Biochemist: What is the target, and where does the binder sit?

Structural biologist: It is a HigA family antidote protein, the antitoxin of a bacterial toxin-antitoxin module. Our nanobody is modelled against a largely helical surface with exposed phenylalanines and a methionine, bordered by loops and charged residues. All structures and outcomes here are model predictions, and experiments might show something different.

Biochemist: The target sequence is: MKKKLHPVHPGEVLWEEFLKPMGISQNRLAVNIGVPPRRINEIVLGKRGITADTALRLAKFFGASAEFWLGLQSQYDLDVTAEELGERLEQEVRAYANAV

The starting nanobody is: QVQLVESGGGLVQAGGSLRLSCTASGYTGPPPQMAWYRQAPGKERELVAAILPTGGAEYADSVKGRFTISRDNTKNTVSLQMDSLKPEDTAVYYCNASIAEEEEYKVLKFWGQGTQVTVSS

Co-folded model of the target and the binder:
């Protein structure tokens, strides 16, 4: 069933909603939050997740919370994993109420 | 409901000054990221200046040294001081606010209705 859109990586949010609108380059962000530029680039490209370390740094720079960034990552991880599992979750796991 | 209300636009002669103001009403959360954009007839909307909640500011190259963005976080107000205005600065100026909605992990964007700035030669 095709009711879901593709999972949104937190890097897409970082690029489209924070960096691009403010005219901040990936390199400039990396310098300002004290991380290698490759980390920011890989996050924006969807090849690297946001860790707690990165979330704290992004929160300090942009003023949003670290919990916002980690929440985006958690939602992404759940969406991707649910798609990958497909029917296996229902086939392999019995709900507690049904495990007699 | 969040509303952005711009003020301070008008007609001014080249070399003059204007001060734009924008207030985010109906919003009680952490200070948002705020920016000014402008759109001249026949052109795409472009960033003029942006300001982080922490006070860090960014400017388009065409306005550096002439425009100054500032904010008052206690009032959720952003201002754009525009000095040494040129006819090329003629445009509708729009206030923008970006709010990270933490309960739903979304970024909400709000736009004002715009204020006209006209610089005559």
């Amino acid at each position: 069933m095709k009711k879901k859109l593709h999972p949104v990586h937190p890097g897409e949010v970082l690029w489209e909603e924070f960096l691009k609108p403010m005219g901040i380059s990936q390199n400039r962000l990396a310098v300002n939050i004290g991380v290698p530029p490759r980390r920011i680039n890989e996050i924006v490209l969807g090849k690297r997740g946001i860790t707690a370390d990165t979330a704290l740094r992004l929160a300090k720079f942009f003023g949003a919370s670290a919990e916002f960034w980690l929440g985006l990552q958690s939602q992404y991880d759940l969406d991707v994993t649910a798609e990958e599992l497909g029917e296996r979750l229902e086939q392999e796991v019995r709900a507690y109420a049904n495990a007699v | 409901q969040v509303q952005l209300v711009e003020s301070g636009g008008g007609l001014v002669q080249a070399g003059g000054s204007l001060r734009l103001s924008c207030t985010a009403s109906g919003y009680t959360g952490p200070p948002p990221q705020m920016a000014w954009y402008r759109q001249a007839p026949g052109k795409e909307r472009e960033l003029v200046a942006a300001i982080l909640p922490t006070g860090g500011a960014e400017y388009a190259d065409s306005v550096k040294g002439r425009f100054t963005i500032s904010r008052d976080n206690t009032k959720n107000t952003v201002s754009l001081q525009m000095d040494s205005l040129k006819p090329e600065d003629t445009a509708v100026y729009y206030c923008n606010a970006s709010i990270a909605e933490e309960e739903e992990y979304k970024v909400l964007k709000f736009w004002g209705q715009g204020t006209q700035v006209t610089v005559s030669s």

I number each chain sequentially, without an antibody scheme. Each round edits the template, the best design so far. What do E102S and K106G do?

Structural biologist: Computed binding goes down. In the binder's CDR3, Glu102 hydrogen-bonds to target Ser65 and rests against Phe68, which Lys106 only grazes. The variant has no reliable pose, and neither edit can be blamed alone.

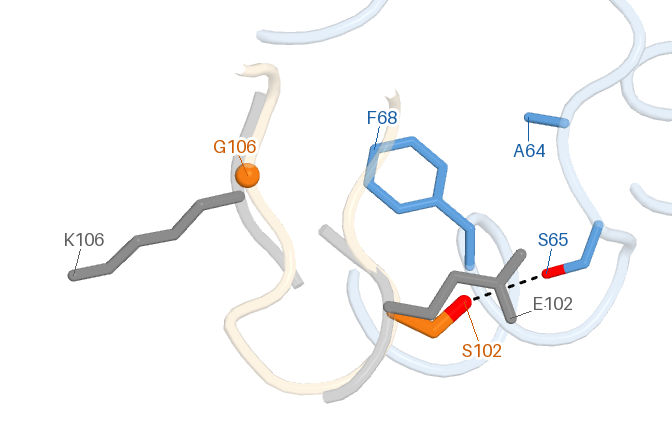
E102S and K106G near target Ala64, Ser65 and Phe68, with old side chains gray, new ones orange and target residues blue. Dashes in these pictures mark polar contacts in a single prediction; some don't hold up in repeat predictions, and the text doesn't count them.

Biochemist: And Y105L, also in CDR3?

Structural biologist: It outperforms in silico and becomes the template. Tyrosine lies against target Phe68, Gly71 and Gln75, while leucine keeps Gly71 and Gln75. A smaller side chain may fit this helix face more easily. Binder Glu102 now sits near the like-charged target Glu67.

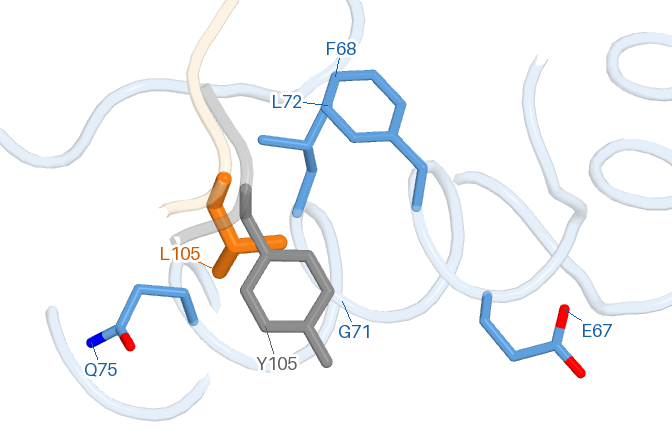
Y105L beside target Phe68, Gly71 and Gln75.

Biochemist: What about V107Q?

Structural biologist: It is predicted to diminish binding sharply. Val107 in CDR3 nestles against target Glu17 and Phe18, and glutamine yields no dependable pose. A longer, polar side chain probably suits that spot poorly.

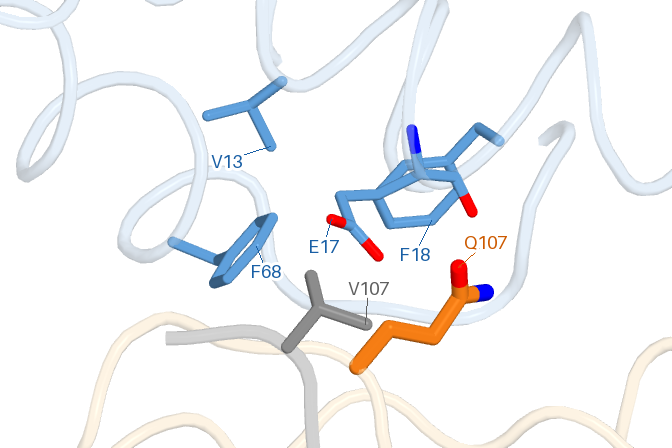
V107Q near target Glu17 and Phe18.

Biochemist: L52E, E102G and L105F together?

Structural biologist: Computed binding falls steeply, and the pose is uncertain. Leu52 in CDR2 touches target Met22, Phe61 and Phe62, where burying a charge should be costly. But the CDR3 edits also alter residues facing target Glu67, Gly71 and Gln75, so the causes are entangled.

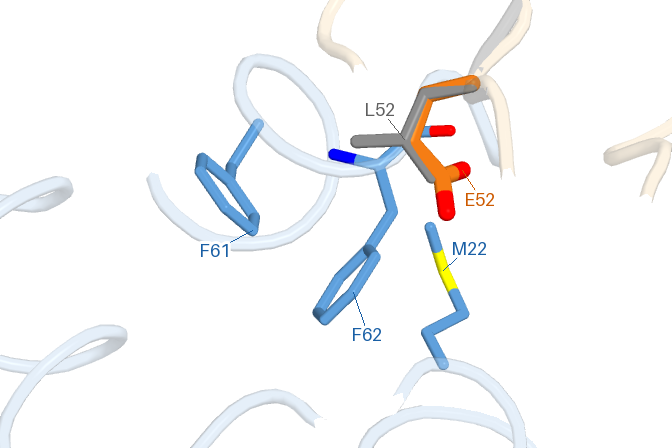
L52E, laid onto the template's pose, by target Met22, Phe61 and Phe62.

Biochemist: How do E58I and E102L fare?

Structural biologist: The pair is computed to be favorable and carries forward. In CDR2, Ile58 gives up glutamate's salt bridge to target Arg28 but stays against Met22 and Ile24. Leu102 removes the like-charge pairing with target Glu67 and contacts both it and Phe68. Either change could explain the gain.

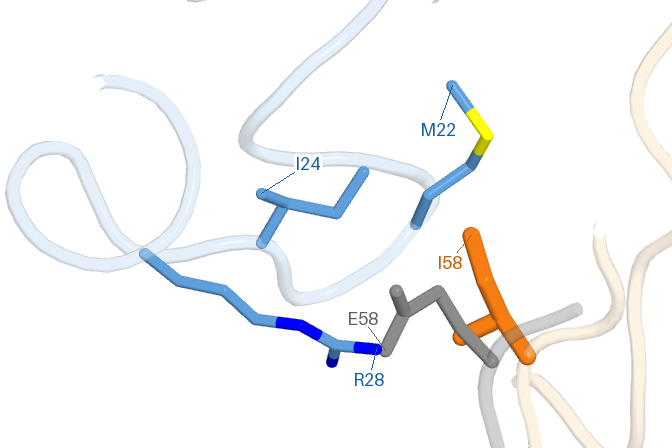
E58I beside target Met22, Ile24 and Arg28.

Biochemist: K109R, in CDR3?

Structural biologist: Computed binding holds level, so the template stays. Arginine keeps lysine's salt bridge to target Glu17 and adds a backbone hydrogen bond there, to no evident benefit.

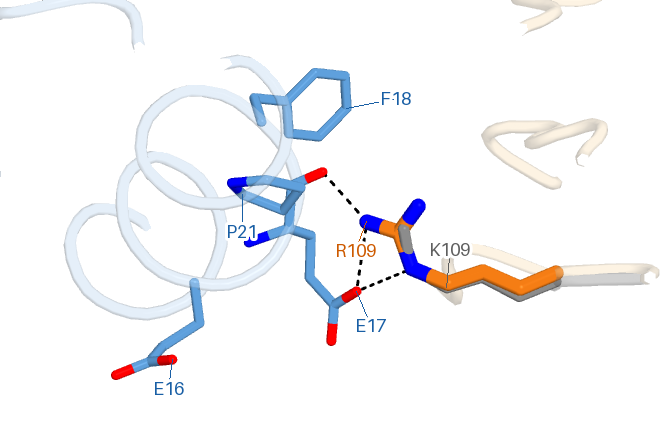
K109R near target Glu17 and Pro21.

Biochemist: L52F with E101D?

Structural biologist: That underperforms in silico. Phe52 keeps target Met22 but trades Phe61 for Phe62, which binder Pro53 no longer touches. Position 101 in CDR3 only skims target Phe68 either way. The ring may sit awkwardly among these neighbors, though it isn't tested alone.

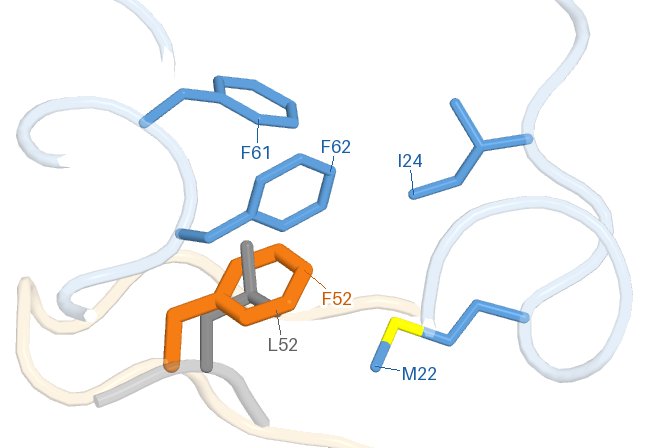
L52F among target Met22, Phe61 and Phe62.

Biochemist: T54N, in CDR2?

Structural biologist: It is computed to be neutral and isn't kept. Threonine's hydrogen bond to the backbone of target Phe61 gives way to one from asparagine to the Lys60 backbone, apparently an even trade.

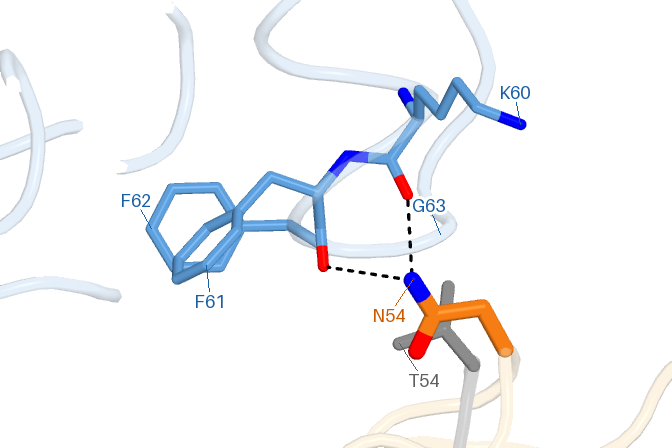
T54N beside target Lys60 and Phe61.

Biochemist: And K106L?

Structural biologist: Predicted binding hardly moves, so Lys106 stays. Both side chains merely brush target Phe68, leaving leucine little to bury.

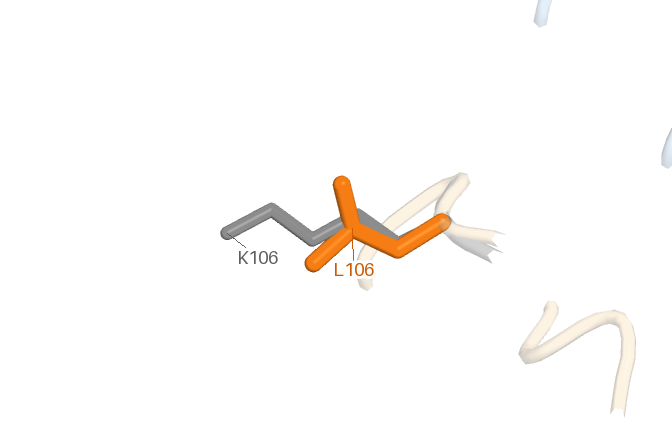
K106L, with no target residue close enough to be drawn.

Biochemist: What about A100E, E101D and L105M, all in CDR3?

Structural biologist: They are computed to be unfavorable. Glu100 keeps alanine's contact with target Phe68, adds Ala64 and hydrogen-bonds to Ser65. Met105 adds target Leu72 to Gly71, and Asp101 stays peripheral. However, binder Tyr37 loses its hydrogen bond to the target Pro21 backbone. The new contacts may not repay that loss and the cost of stripping water from glutamate.

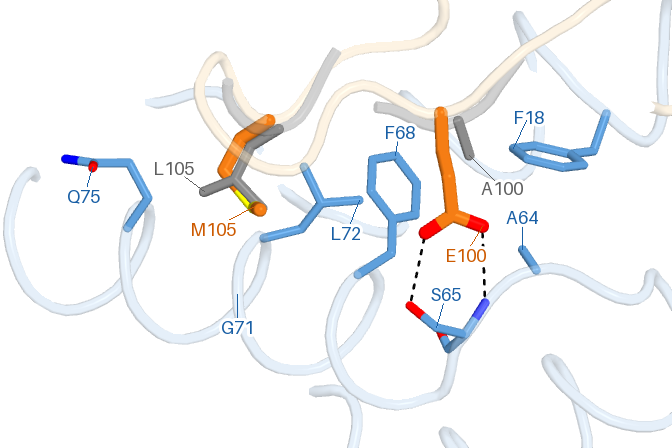
A100E and L105M near target Ser65, Phe68, Gly71 and Leu72.

Biochemist: L102K?

Structural biologist: Computed binding drops. Lysine might seem a natural partner for target Glu67, but it forms no salt bridge and loses leucine's contact there, keeping only Phe68. Nonpolar packing seems to matter more here than opposite charge.

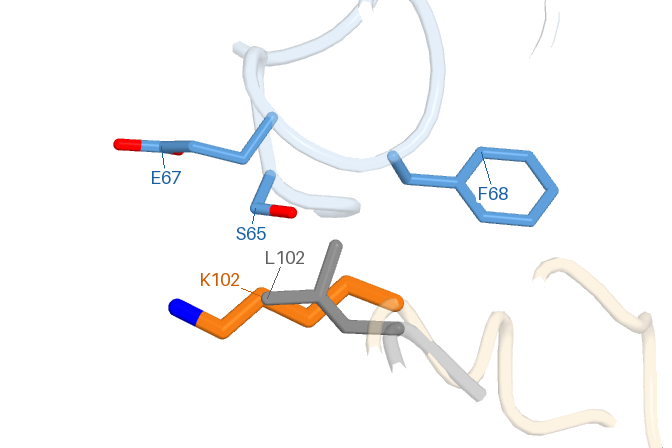
L102K by target Glu67 and Phe68.

Biochemist: L52F, P53S and G56I, all in CDR2?

Structural biologist: This set is predicted to boost binding and becomes the template. Phe52 now adds target Phe62 while retaining Met22 and Phe61. Ile56 reaches Phe61, where glycine had no steady contact, and Ser53 eases away from proline's partners, target Phe62 and Gly63. Given the earlier L52F result, the ring's value may depend on its neighbors.

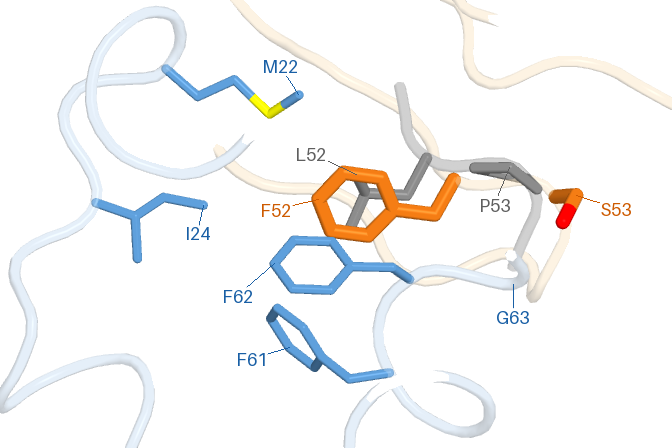
L52F and P53S near target Met22, Phe61, Phe62 and Gly63.

Biochemist: Q33I and K106E?

Structural biologist: Computed binding goes up, and both are kept. In CDR1, Gln33 touches only target Met22, whereas isoleucine also meets Phe18 and Phe62. Position 106 remains marginal, so nonpolar packing at 33 is the likelier explanation, though it isn't isolated.

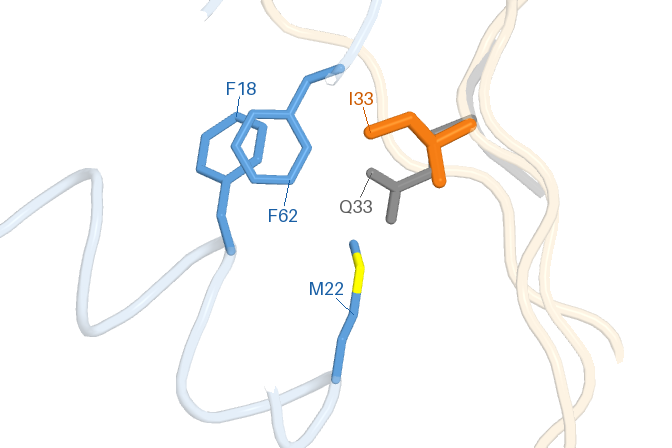
Q33I against target Phe18, Met22 and Phe62.

Biochemist: P32V with K109R?

Structural biologist: The pair performs like the template in silico and is set aside. In CDR1, Pro32 has no stable contact, while valine reaches target Phe18, Phe62, Gly63 and Ala64. Arg109 keeps the salt bridge to target Glu17. Losses may offset the gains, as binder Ile33, Tyr37 and Ile58 let go of target Phe62, Pro21 and Met22, respectively.

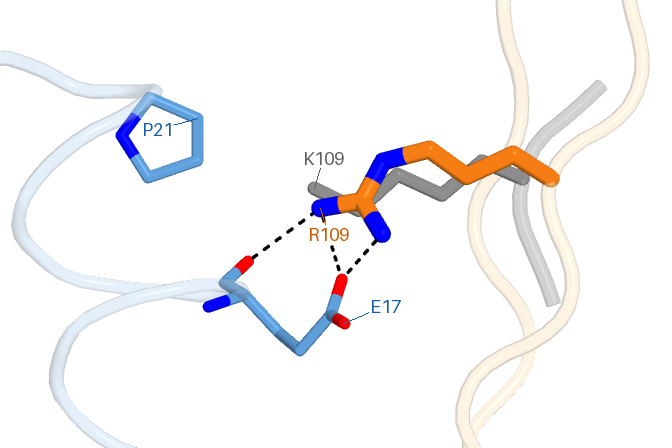
K109R beside target Glu17 and Pro21.

Biochemist: And P32V with A57T and E101D?

Structural biologist: That combination outperforms in silico and is the new template. Val32 makes the same contacts, binder Ala50 gains target Met22, and Phe52 gains target Ile24, while Ile33 loses its packing. Position 57 in CDR2 has no steady partner before or after, and 101 stays peripheral. The contacts don't explain why this differs from the previous round.

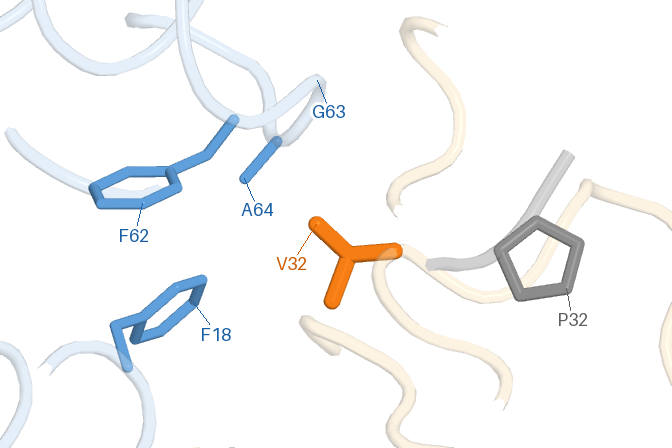
P32V by target Phe18, Phe62, Gly63 and Ala64.

Biochemist: S53N and E106R?

Structural biologist: Computed binding is essentially unchanged, and neither is kept. Asn53 meets target Gly63, which serine only grazes, and the charge reversal at 106 is at the fringe of target Phe68.

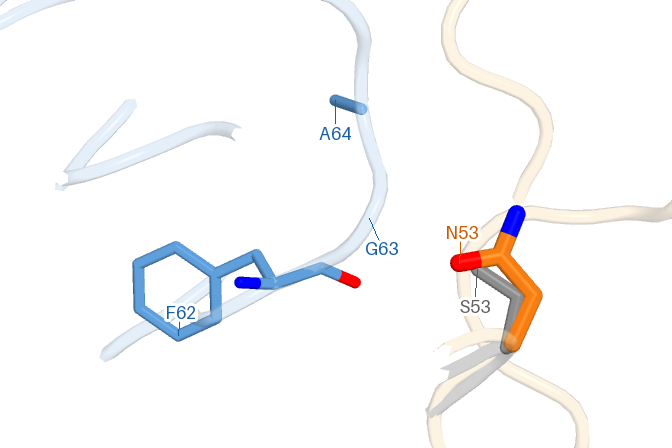
S53N near target Phe62 and Gly63.

Biochemist: I58D?

Structural biologist: It is predicted to diminish binding. Aspartate keeps target Met22 but loses Ile24, and binder Leu47 and Val32 lose target Met22 and Gly63, respectively. A short, charged side chain probably covers this greasy patch poorly.

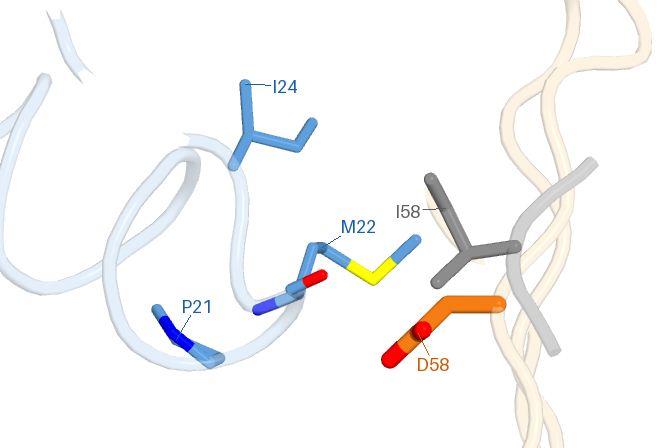
I58D beside target Met22 and Ile24.

Biochemist: I58N, L105P and K109R?

Structural biologist: They underperform in silico by a wide margin. Asn58 also loses target Ile24. Pro105 keeps target Gly71, swaps Gln75 for Leu72 and may strain CDR3. Arg109 retains its salt bridge and is neutral alone earlier, which makes the other edits likelier causes.

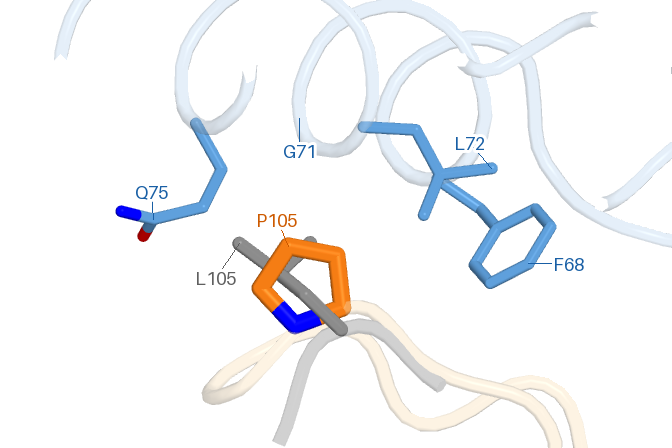
L105P near target Gly71, Leu72 and Gln75.

Biochemist: What does V32N do?

Structural biologist: It is computed to be unfavorable. Asparagine stays by target Ala64 and hydrogen-bonds to the Gly63 backbone but loses Phe18 and Phe62. Although binder Ile33 regains target Phe18 and Met22, the result suggests that valine's packing is worth more than the polar bond.

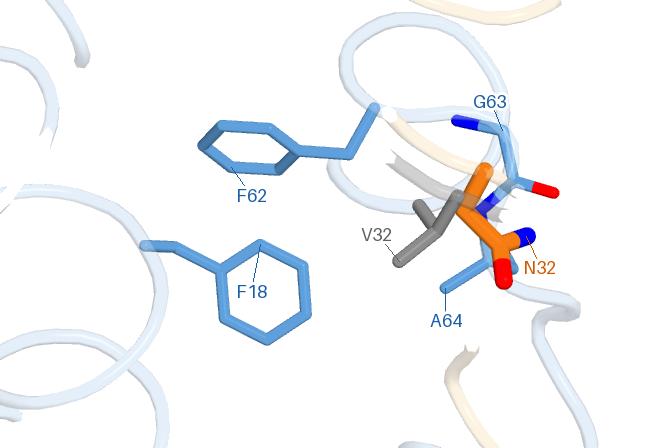
V32N by target Phe18, Phe62, Gly63 and Ala64.

Biochemist: Which design is best overall?

Structural biologist: The template made by P32V, A57T and E101D, which also carries Q33I, L52F, P53S, G56I, E58I, E102L, Y105L and K106E. It far outperforms the start in silico, with a confidently modelled interface.

Its sequence is: QVQLVESGGGLVQAGGSLRLSCTASGYTGPPVIMAWYRQAPGKERELVAAIFSTGITIYADSVKGRFTISRDNTKNTVSLQMDSLKPEDTAVYYCNASIADLEELEVLKFWGQGTQVTVSS

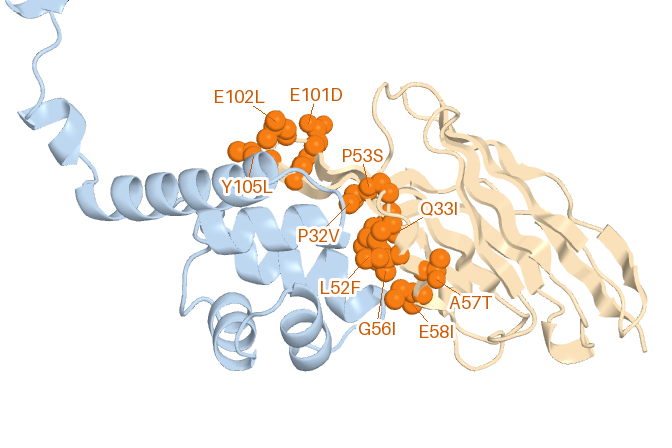
The final complex, with the target pale blue, the binder pale orange and side chains that differ from the start as orange spheres.

Biochemist: So what does this target want from a binder?

Structural biologist: The predictions favor nonpolar coverage. Binder Val32 and Val107 meet target Phe18, while Leu47, Ala50, Phe52, Ile56 and Ile58 cover the patch of target Met22, Ile24, Phe61 and Phe62. Binder Ala100 and Leu102 rest on target Phe68, and leucine beats tyrosine at 105, against target Gly71 and Gln75. Several of these arrive in groups, so their individual shares are uncertain.

Polar contacts leave some choice: threonine or asparagine at binder 54 for the target backbone, and lysine or arginine at 109 for target Glu17. Binder position 106 appears tolerant. The predictions argue against asparagine at binder 32, aspartate at 58, lysine at 102 and glutamine at 107, and more tentatively against glutamate at 52 or 100 and proline at 105. On this surface, they favor keeping nonpolar packing over trading it for a hydrogen bond or a charge.